# Side-chain swaps in an antibody Fv directed at a DUF2442 protein

The target, a DUF2442 domain-containing protein from Cytophagales, possibly one domain of it: MHAIIDIIHIEPFKLTLKFESGEIRNVDLQKKLIEWGENPKSKFADLKEPKNFLKVKIDPEFQSLVWDNGIDLCPDFLFELGI

The starting antibody Fv: VH: EVQLQQSGAELVRAGSSVKMSCKASGYTFTDYVMNWVKQRPGQGLEWIGYISPKSGRIKYNEKFKGKTTLTVDKSSSTAYMQLRSLTSEDSAVYFCARAKNKRHPLDLDYWGQGTTLTVSS VL: DISMTQGTSSLSARLGDRVTISCRASQDIGLMVNWYQQKPDGTVSLLIYYANRLQSGVPSRFSGSGSGTDYSLTISTLEQEDIATYFCQQVVFAPTTFGGGTKLEIK

In silico complex, binder last:
Amino acid sequence: MHAIIDIIHIEPFKLTLKFESGEIRNVDLQKKLIEWGENPKSKFADLKEPKNFLKVKIDPEFQSLVWDNGIDLCPDFLFELGI
Amino acid sequence: EVQLQQSGAELVRAGSSVKMSCKASGYTFTDYVMNWVKQRPGQGLEWIGYISPKSGRIKYNEKFKGKTTLTVDKSSSTAYMQLRSLTSEDSAVYFCARAKNKRHPLDLDYWGQGTTLTVSS
Amino acid sequence: DISMTQGTSSLSARLGDRVTISCRASQDIGLMVNWYQQKPDGTVSLLIYYANRLQSGVPSRFSGSGSGTDYSLTISTLEQEDIATYFCQQVVFAPTTFGGGTKLEIK
Repeated sequence: MHAIIDIIHIEPFKLTLKFESGEIRNVDLQKKLIEWGENPKSKFADLKEPKNFLKVKIDPEFQSLVWDNGIDLCPDFLFELGI
Repeated sequence: EVQLQQSGAELVRAGSSVKMSCKASGYTFTDYVMNWVKQRPGQGLEWIGYISPKSGRIKYNEKFKGKTTLTVDKSSSTAYMQLRSLTSEDSAVYFCARAKNKRHPLDLDYWGQGTTLTVSS
Repeated sequence: DISMTQGTSSLSARLGDRVTISCRASQDIGLMVNWYQQKPDGTVSLLIYYANRLQSGVPSRFSGSGSGTDYSLTISTLEQEDIATYFCQQVVFAPTTFGGGTKLEIK
């Protein structure tokens, strides 16, 4: 079970994440946002706008990634996606 | 040793409200998110939402927003779900289910026995 | 929303058979799949989390596999107590969603 403790770097649409284990992973969400945001009514479509993507925060309770529009991404998914 | 004891079956009239309970034991209630799941024959399992007893944070499935209200009573380690404006579509078994870990609210490791709701006209 | 499809709603097998139940996600979910067993009395249990991790107390005859959009639950040697309905669940995005279930019967 992974937990995110720091966002070291962010750019559209990439993140460098530090996990509680001490591991650092580079996560590229561009392909996923294209797929998930294909429906323009999807909340993921909003994240394809760079200014919206950049407003990500670490959820202090779940230690996941959360955006202002309520999208919340699982740390284990982000860890597995990262390199 | 983890147990979720749900309140008994309900038979209620269409248009009314119902509030069902889920009493937790065997763990620190405030450390784990509580989920609610609906099961109707032929529709499988539908996630309703969760509530964090620690923060009071609530997340609803949009389908159930406006239909449901989730609350907790920390002093009795009890989660509640209220359903309002009942119709026959609300007839189902409702489960409470605990999140498996403190950091991911959707992995449901312990489930209550279910509360059967029957809505009559 | 991510839909989860269990293409087989009912499956019959004999005691001792190897049984595989399939689940397909509408998009890549990165191993973020859980499997649940619902016994005929309605009791629900977590079997497998994150595609292939066995929940504590679950018999080792249960295993999970898959990647991308395609996942499966395998019972290596079917026992009488395994009569149940099996559900997959994606846990990547709210709303979390379940497959329609696969009812497993002994023939």

The site on the target includes the N-terminal residues M1 to A3, an acidic stretch from D59 to Q63 that contains F62, and a segment from G70 to E80. Helical residues K32, E35, W36 and F44 complete it. At the start, the heavy chain mainly faces F62 and its neighbours, while the light chain faces the helices.

Numbering runs sequentially along each chain and follows no antibody scheme. All structures and binding outcomes here are computed, and none has been checked by experiment. Each step is compared with the incumbent, the best design up to that point.

## The heavy chain around target F62

Step 1 swaps heavy-chain K102→R, and predicted binding is essentially unchanged. Both the lysine and the arginine in this CDR-H3 position only graze target E61 and F62. The swap keeps the positive charge and adds no firm contact, so the starting design remains the incumbent.

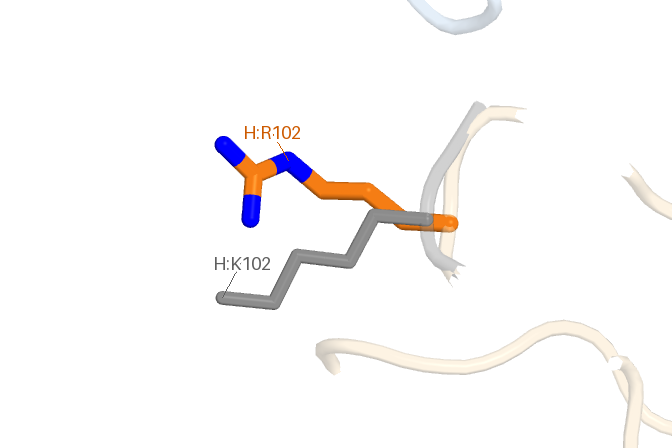
Heavy-chain K102→R has no target residue near enough to draw; close-ups show the old side chain in gray, the new in orange and any target residues in blue. The close-ups each come from a single predicted structure, whose polar contacts are dashed; the discussion ignores those that don't recur across predictions.

In step 2, heavy-chain Y50→E causes a large fall in predicted affinity. The CDR-H2 tyrosine lies against target F62, whereas the variant has no reliable bound arrangement. A likely reason is that glutamate removes an aromatic surface and brings negative charge to an already acidic region.

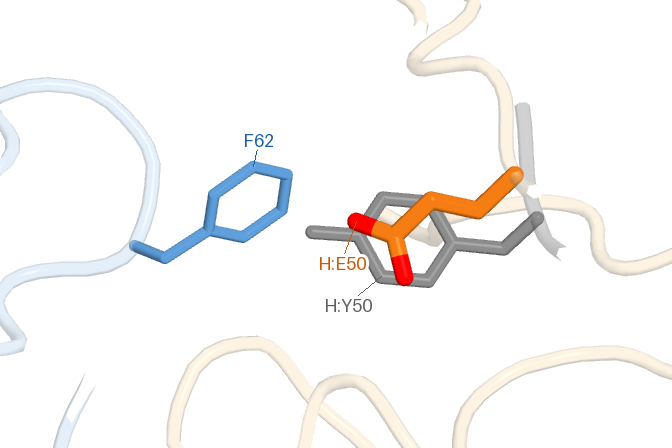
Heavy-chain Y50→E is shown with target F62.

## CDR-L1, CDR-L3 and the heavy-chain loops

Step 3 combines heavy-chain S55→L and N101→V with light-chain F93→L, giving a poorer predicted binder. Heavy-chain L55 touches target E61 but cannot supply the serine's hydrogen bond, and position 101 moves from target M1 to E61 and F62. Light-chain L93 meets target W36 and F44, where the phenylalanine met F44 and L73.

The whole pose shifts. Heavy-chain R103 reaches target M1, which heavy-chain K100 leaves, and loses its salt bridge to target E20 and hydrogen bond to Q63. These polar losses may explain the decline, but no single swap can be blamed.

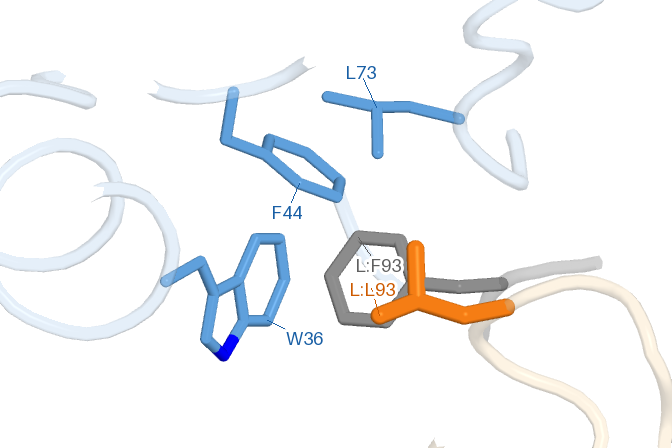
Light-chain F93→L is shown with target W36, F44 and L73.

Light-chain I29→V, in step 4, leaves predicted affinity about level. Either side chain only brushes target F77, so trimming it probably costs little. The hydrogen bond from light-chain Y50 to target D76 disappears without evident penalty.

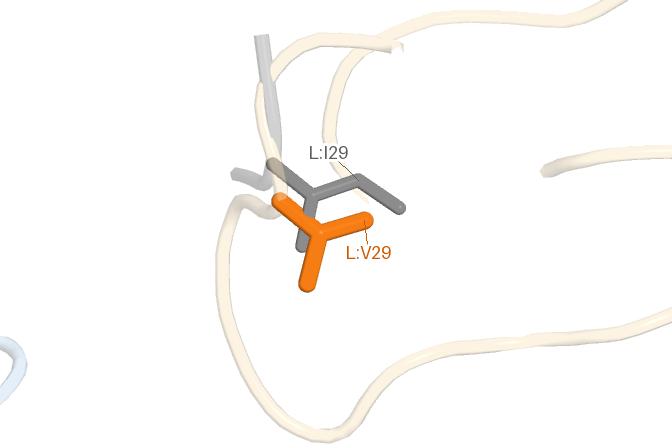
Light-chain I29→V is shown with no target residue close enough to appear.

With heavy-chain N101→S and light-chain D28→Q and V92→A in step 5, predicted binding is greatly reduced. In the incumbent, these positions respectively touch target M1, form a salt bridge with K32 and rest against F77. Glutamine lacks the charge for that bridge and alanine offers less nonpolar surface. The variant cannot be placed with confidence, however, and the separate effects are unknown.

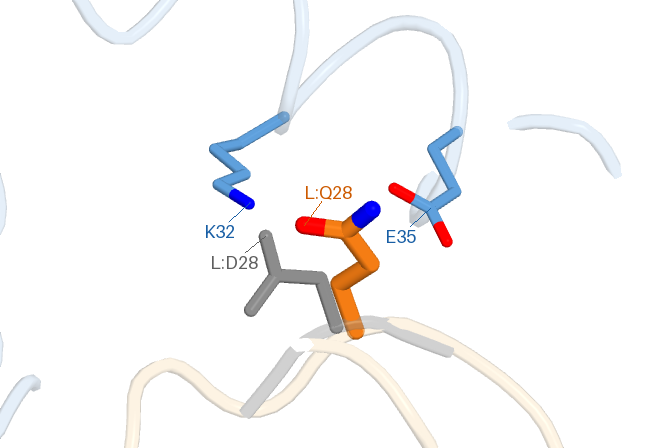
Light-chain D28→Q is shown with target K32 and E35, the variant overlaid on the earlier design's pose.

Step 6 introduces heavy-chain R57→L and R103→K with light-chain D28→P, and the result is a far poorer predicted binder. The original residues form salt bridges with target D59, E20 and K32, respectively. Heavy-chain R103 also lies against target A3 and F62 and hydrogen-bonds to Q63. Only the lysine retains a charge, so weakened charge pairing is a plausible cause, though no dependable pose is available to show it.

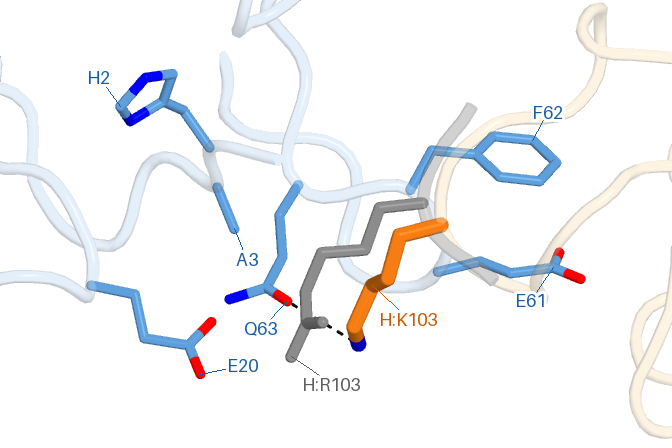
Heavy-chain R103→K is shown with target H2, A3, E20, E61, F62 and Q63.

Step 7 tests heavy-chain S52→Y and R57→H with light-chain L31→H, and predicted affinity falls steeply. Heavy-chain S52 hydrogen-bonds to target E61 and heavy-chain R57 pairs with target D59, while light-chain L31 has no persistent partner. Tyrosine may be too bulky for the serine's place, and histidine is shorter than arginine and usually neutral. The variant's placement is too uncertain to check either idea, and the starting design is still the incumbent.

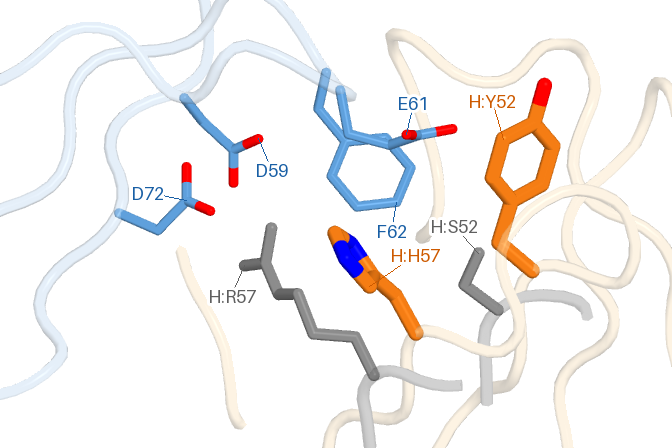
Heavy-chain R57→H and S52→Y are shown with target D59, E61, F62 and D72.

## The light chain near target C74 and D76

For light-chain Y50→E in step 8, predicted binding is about the same. The tyrosine touches target M1 and D76 and hydrogen-bonds to D76, whereas glutamate puts a like charge beside that aspartate. Light-chain M32 gains contact with target C74, and heavy-chain N101 leaves target M1. The contacts do not clearly explain why the repulsion is tolerated.

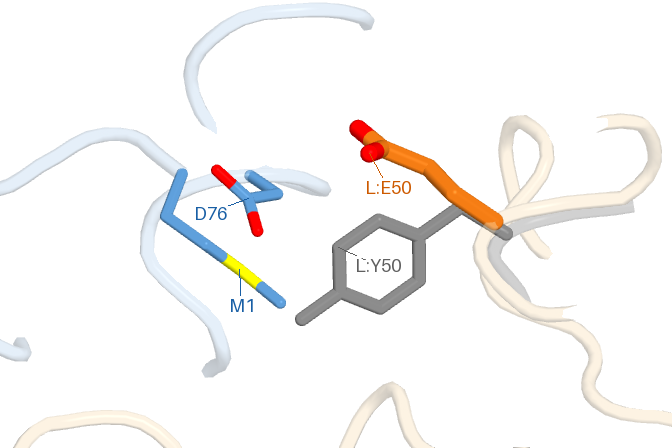
Light-chain Y50→E is shown with target M1 and D76.

Step 9 swaps light-chain V91→F, and predicted binding is improved. Both residues make only marginal contact with target C74. Light-chain M32 now settles against that cysteine, while heavy-chain K100 and light-chain Y49 lose target M1. The larger ring may support neighbouring loops, but the contacts alone do not account for the gain. This variant becomes the incumbent.

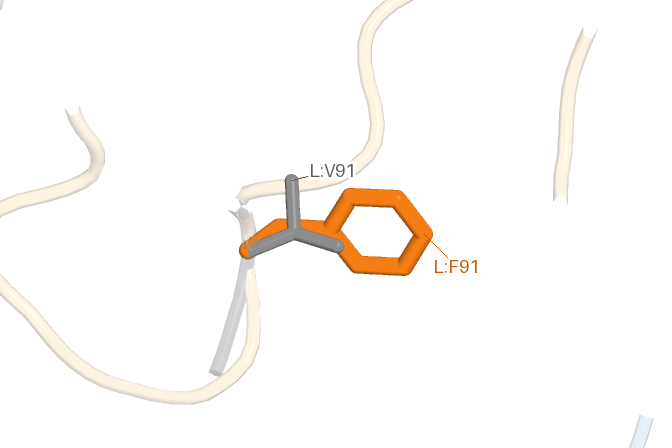
Light-chain V91→F is shown without target residues, none being near enough to draw.

## CDR-H2 and the acidic stretch

Predicted affinity falls in step 10, with heavy-chain R57→V. In the incumbent, the arginine forms salt bridges with target D59 and E61 and lies against F62. Valine scarcely reaches E61, and light-chain M32 also loses target C74. This single swap suggests that the position needs both length and positive charge, consistent with the earlier combinations containing leucine or histidine here.

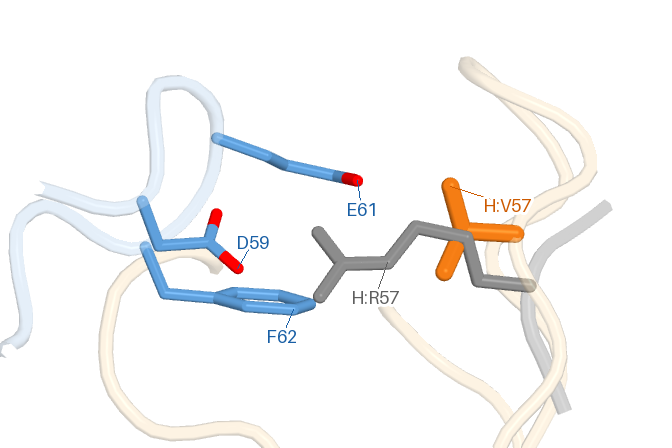
Heavy-chain R57→V is shown with target D59, E61 and F62.

Step 11 brings together heavy-chain Y50→D and R103→K with light-chain F93→A, and predicted binding is sharply reduced. No credible pose emerges. The swaps remove the ring against target F62, alter the side chain that reaches E20 and Q63, and remove the ring against W36, F44 and L73. The aspartate echoes the glutamate of step 2, although any of the swaps could contribute.

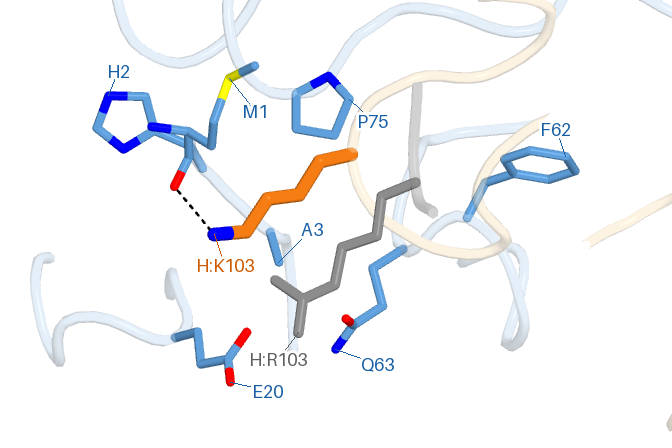
Heavy-chain R103→K is shown with target M1, H2, A3, E20, F62, Q63 and P75.

## CDR-H3 and the target's N-terminus

Heavy-chain R103→P, in step 12, yields a better predicted binder. Proline gives up the arginine's salt bridge to target E20, hydrogen bond to Q63 and contact with F62, and instead nestles against M1, A3 and P75. Heavy-chain K102 takes over at target F62 and Q63, including a hydrogen bond to Q63. Heavy-chain N101 loses target M1, and light-chain Q27 no longer packs against target W36.

A compact ring that restricts the backbone may suit this largely nonpolar patch, especially with a neighbour covering the vacated contacts. The new incumbent carries light-chain F91 and heavy-chain P103.

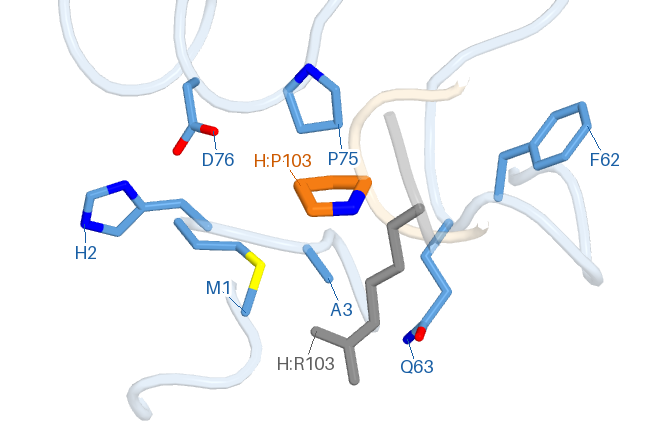
Heavy-chain R103→P is shown with target M1, H2, A3, F62, Q63, P75 and D76.

Step 13 swaps heavy-chain N101→M, H104→K and P105→L, and predicted affinity rises. Methionine lies against target E61 and F62, which the asparagine only grazed. Position 104 moves from target C74 and P75 to F62, where it packs and makes a backbone-to-backbone hydrogen bond, and its new charge pairs with target D72. Position 105 moves from target F62 to M1, P75 and D76.

Elsewhere, heavy-chain K102 gains target E61 but loses its hydrogen bond to Q63. Light-chain L31 reaches target E80, and light-chain Y50 gains target H2 while losing its hydrogen bond to D76. The loop appears to match both the nonpolar and acidic surfaces more closely, though no swap can be credited alone. All three enter the incumbent.

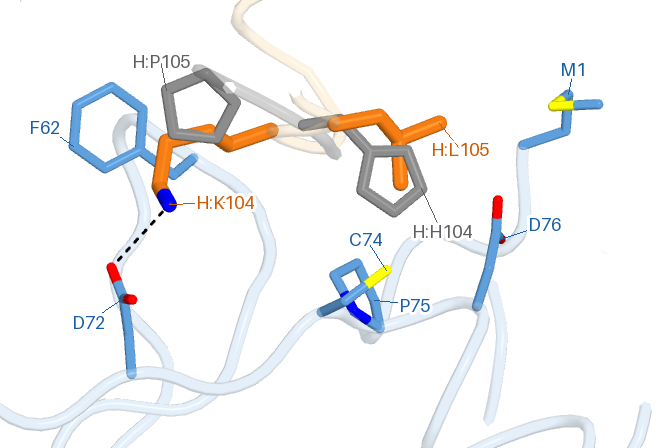
Heavy-chain H104→K and P105→L are shown with target M1, F62, D72, C74, P75 and D76.

## Target H2, E80 and K32

Step 14 swaps light-chain Y50→F, and predicted binding is reduced. The tyrosine now touches target M1, H2, D76 and E80 and hydrogen-bonds to H2 and E80. Phenylalanine, lacking the hydroxyl, sits against C74, D76, F77 and E80 without those bonds.

Light-chain Q27 loses target E35 and W36, while light-chain D28 gains a backbone hydrogen bond to W36 but approaches the like-charged E35. Heavy-chain P103 leaves target A3, and heavy-chain K104 packs against target D72. Since glutamate was tolerated in step 8, the tyrosine's value probably depends on the partners it has acquired since.

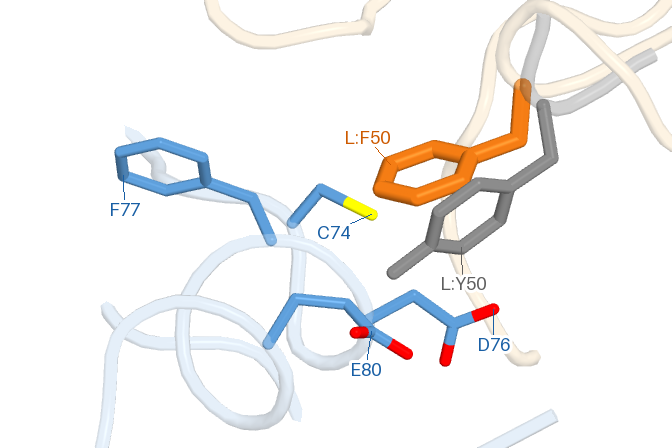
Light-chain Y50→F is shown with target C74, D76, F77 and E80, the old binder overlaid on the new pose.

In step 15, heavy-chain P103→M makes a poorer predicted binder. Methionine keeps the proline's contacts with target M1, H2 and A3 and adds a backbone hydrogen bond with F62, but loses P75. Heavy-chain K102 also leaves target E61, and light-chain L31 leaves target E80. Proline outperforms both methionine and arginine, suggesting that its shape or rigidity matters more than nonpolar character alone.

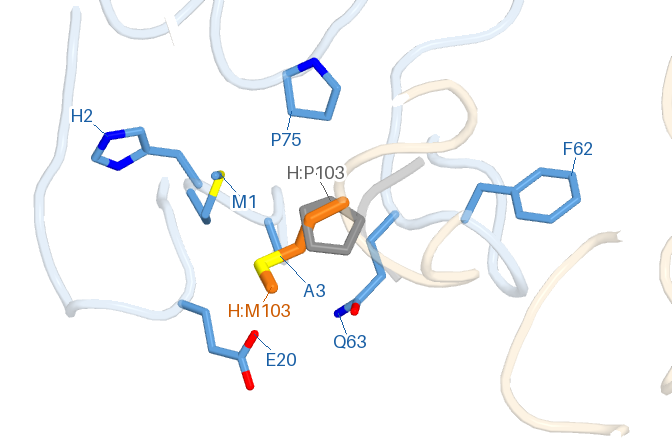
Heavy-chain P103→M is shown with target M1, H2, A3, E20, F62, Q63 and P75.

Light-chain D28→H, in step 16, leaves predicted binding effectively unchanged. A backbone hydrogen bond to target K32 replaces the salt bridge, and light-chain L31 loses target E80. The bridge thus appears dispensable here, which cautions against blaming its loss for steps 5 and 6. The incumbent keeps its aspartate.

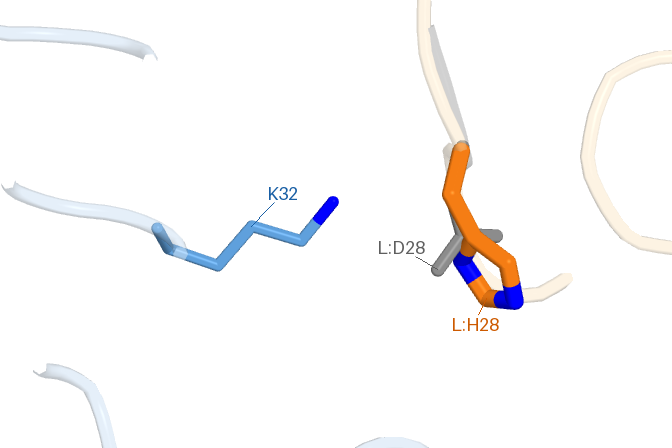
Light-chain D28→H is shown with target K32.

## The resulting interface

The best design overall is the incumbent from step 13, carrying light-chain V91→F and heavy-chain N101→M, R103→P, H104→K and P105→L. It is a far better predicted binder than the starting Fv, and its interface is modelled with confidence.

Its sequence: VH: EVQLQQSGAELVRAGSSVKMSCKASGYTFTDYVMNWVKQRPGQGLEWIGYISPKSGRIKYNEKFKGKTTLTVDKSSSTAYMQLRSLTSEDSAVYFCARAKMKPKLLDLDYWGQGTTLTVSS VL: DISMTQGTSSLSARLGDRVTISCRASQDIGLMVNWYQQKPDGTVSLLIYYANRLQSGVPSRFSGSGSGTDYSLTISTLEQEDIATYFCQQFVFAPTTFGGGTKLEIK

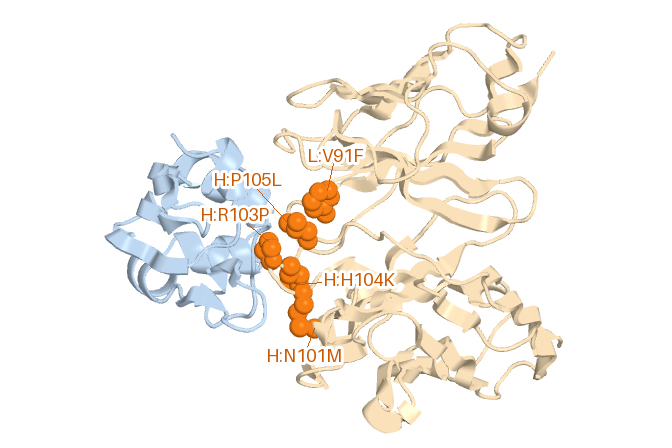
The final complex shows the target in pale blue, the binder in pale orange and side chains that differ from the start as orange spheres.

On the heavy chain, the predictions favor long, positive side chains facing the target's acids: R57 at target D59 and E61, and K104 at target D72. Small hydroxyl-bearing residues at 52 and 55 hydrogen-bond to target E61. Nonpolar V33 and M101 cover target F62, while rigid P103 and aliphatic L105 fit around target M1 and P75. The support for M101, K104 and L105 applies to them as a set.

On the light chain, the predictions favor F91 beside target C74 and a tyrosine at 50 that can hydrogen-bond to target H2 and E80. Nonpolar M32, V92 and F93 cover the surface formed by target W36, F44, L73 and F77. Light-chain positions 28 and 29 and heavy-chain position 102 tolerate the single swaps tried.

The predictions disfavor an acid at heavy-chain 50, a short neutral residue at heavy-chain 57, flexible methionine in place of heavy-chain P103, and removal of the light-chain Y50 hydroxyl once it reaches target H2 and E80.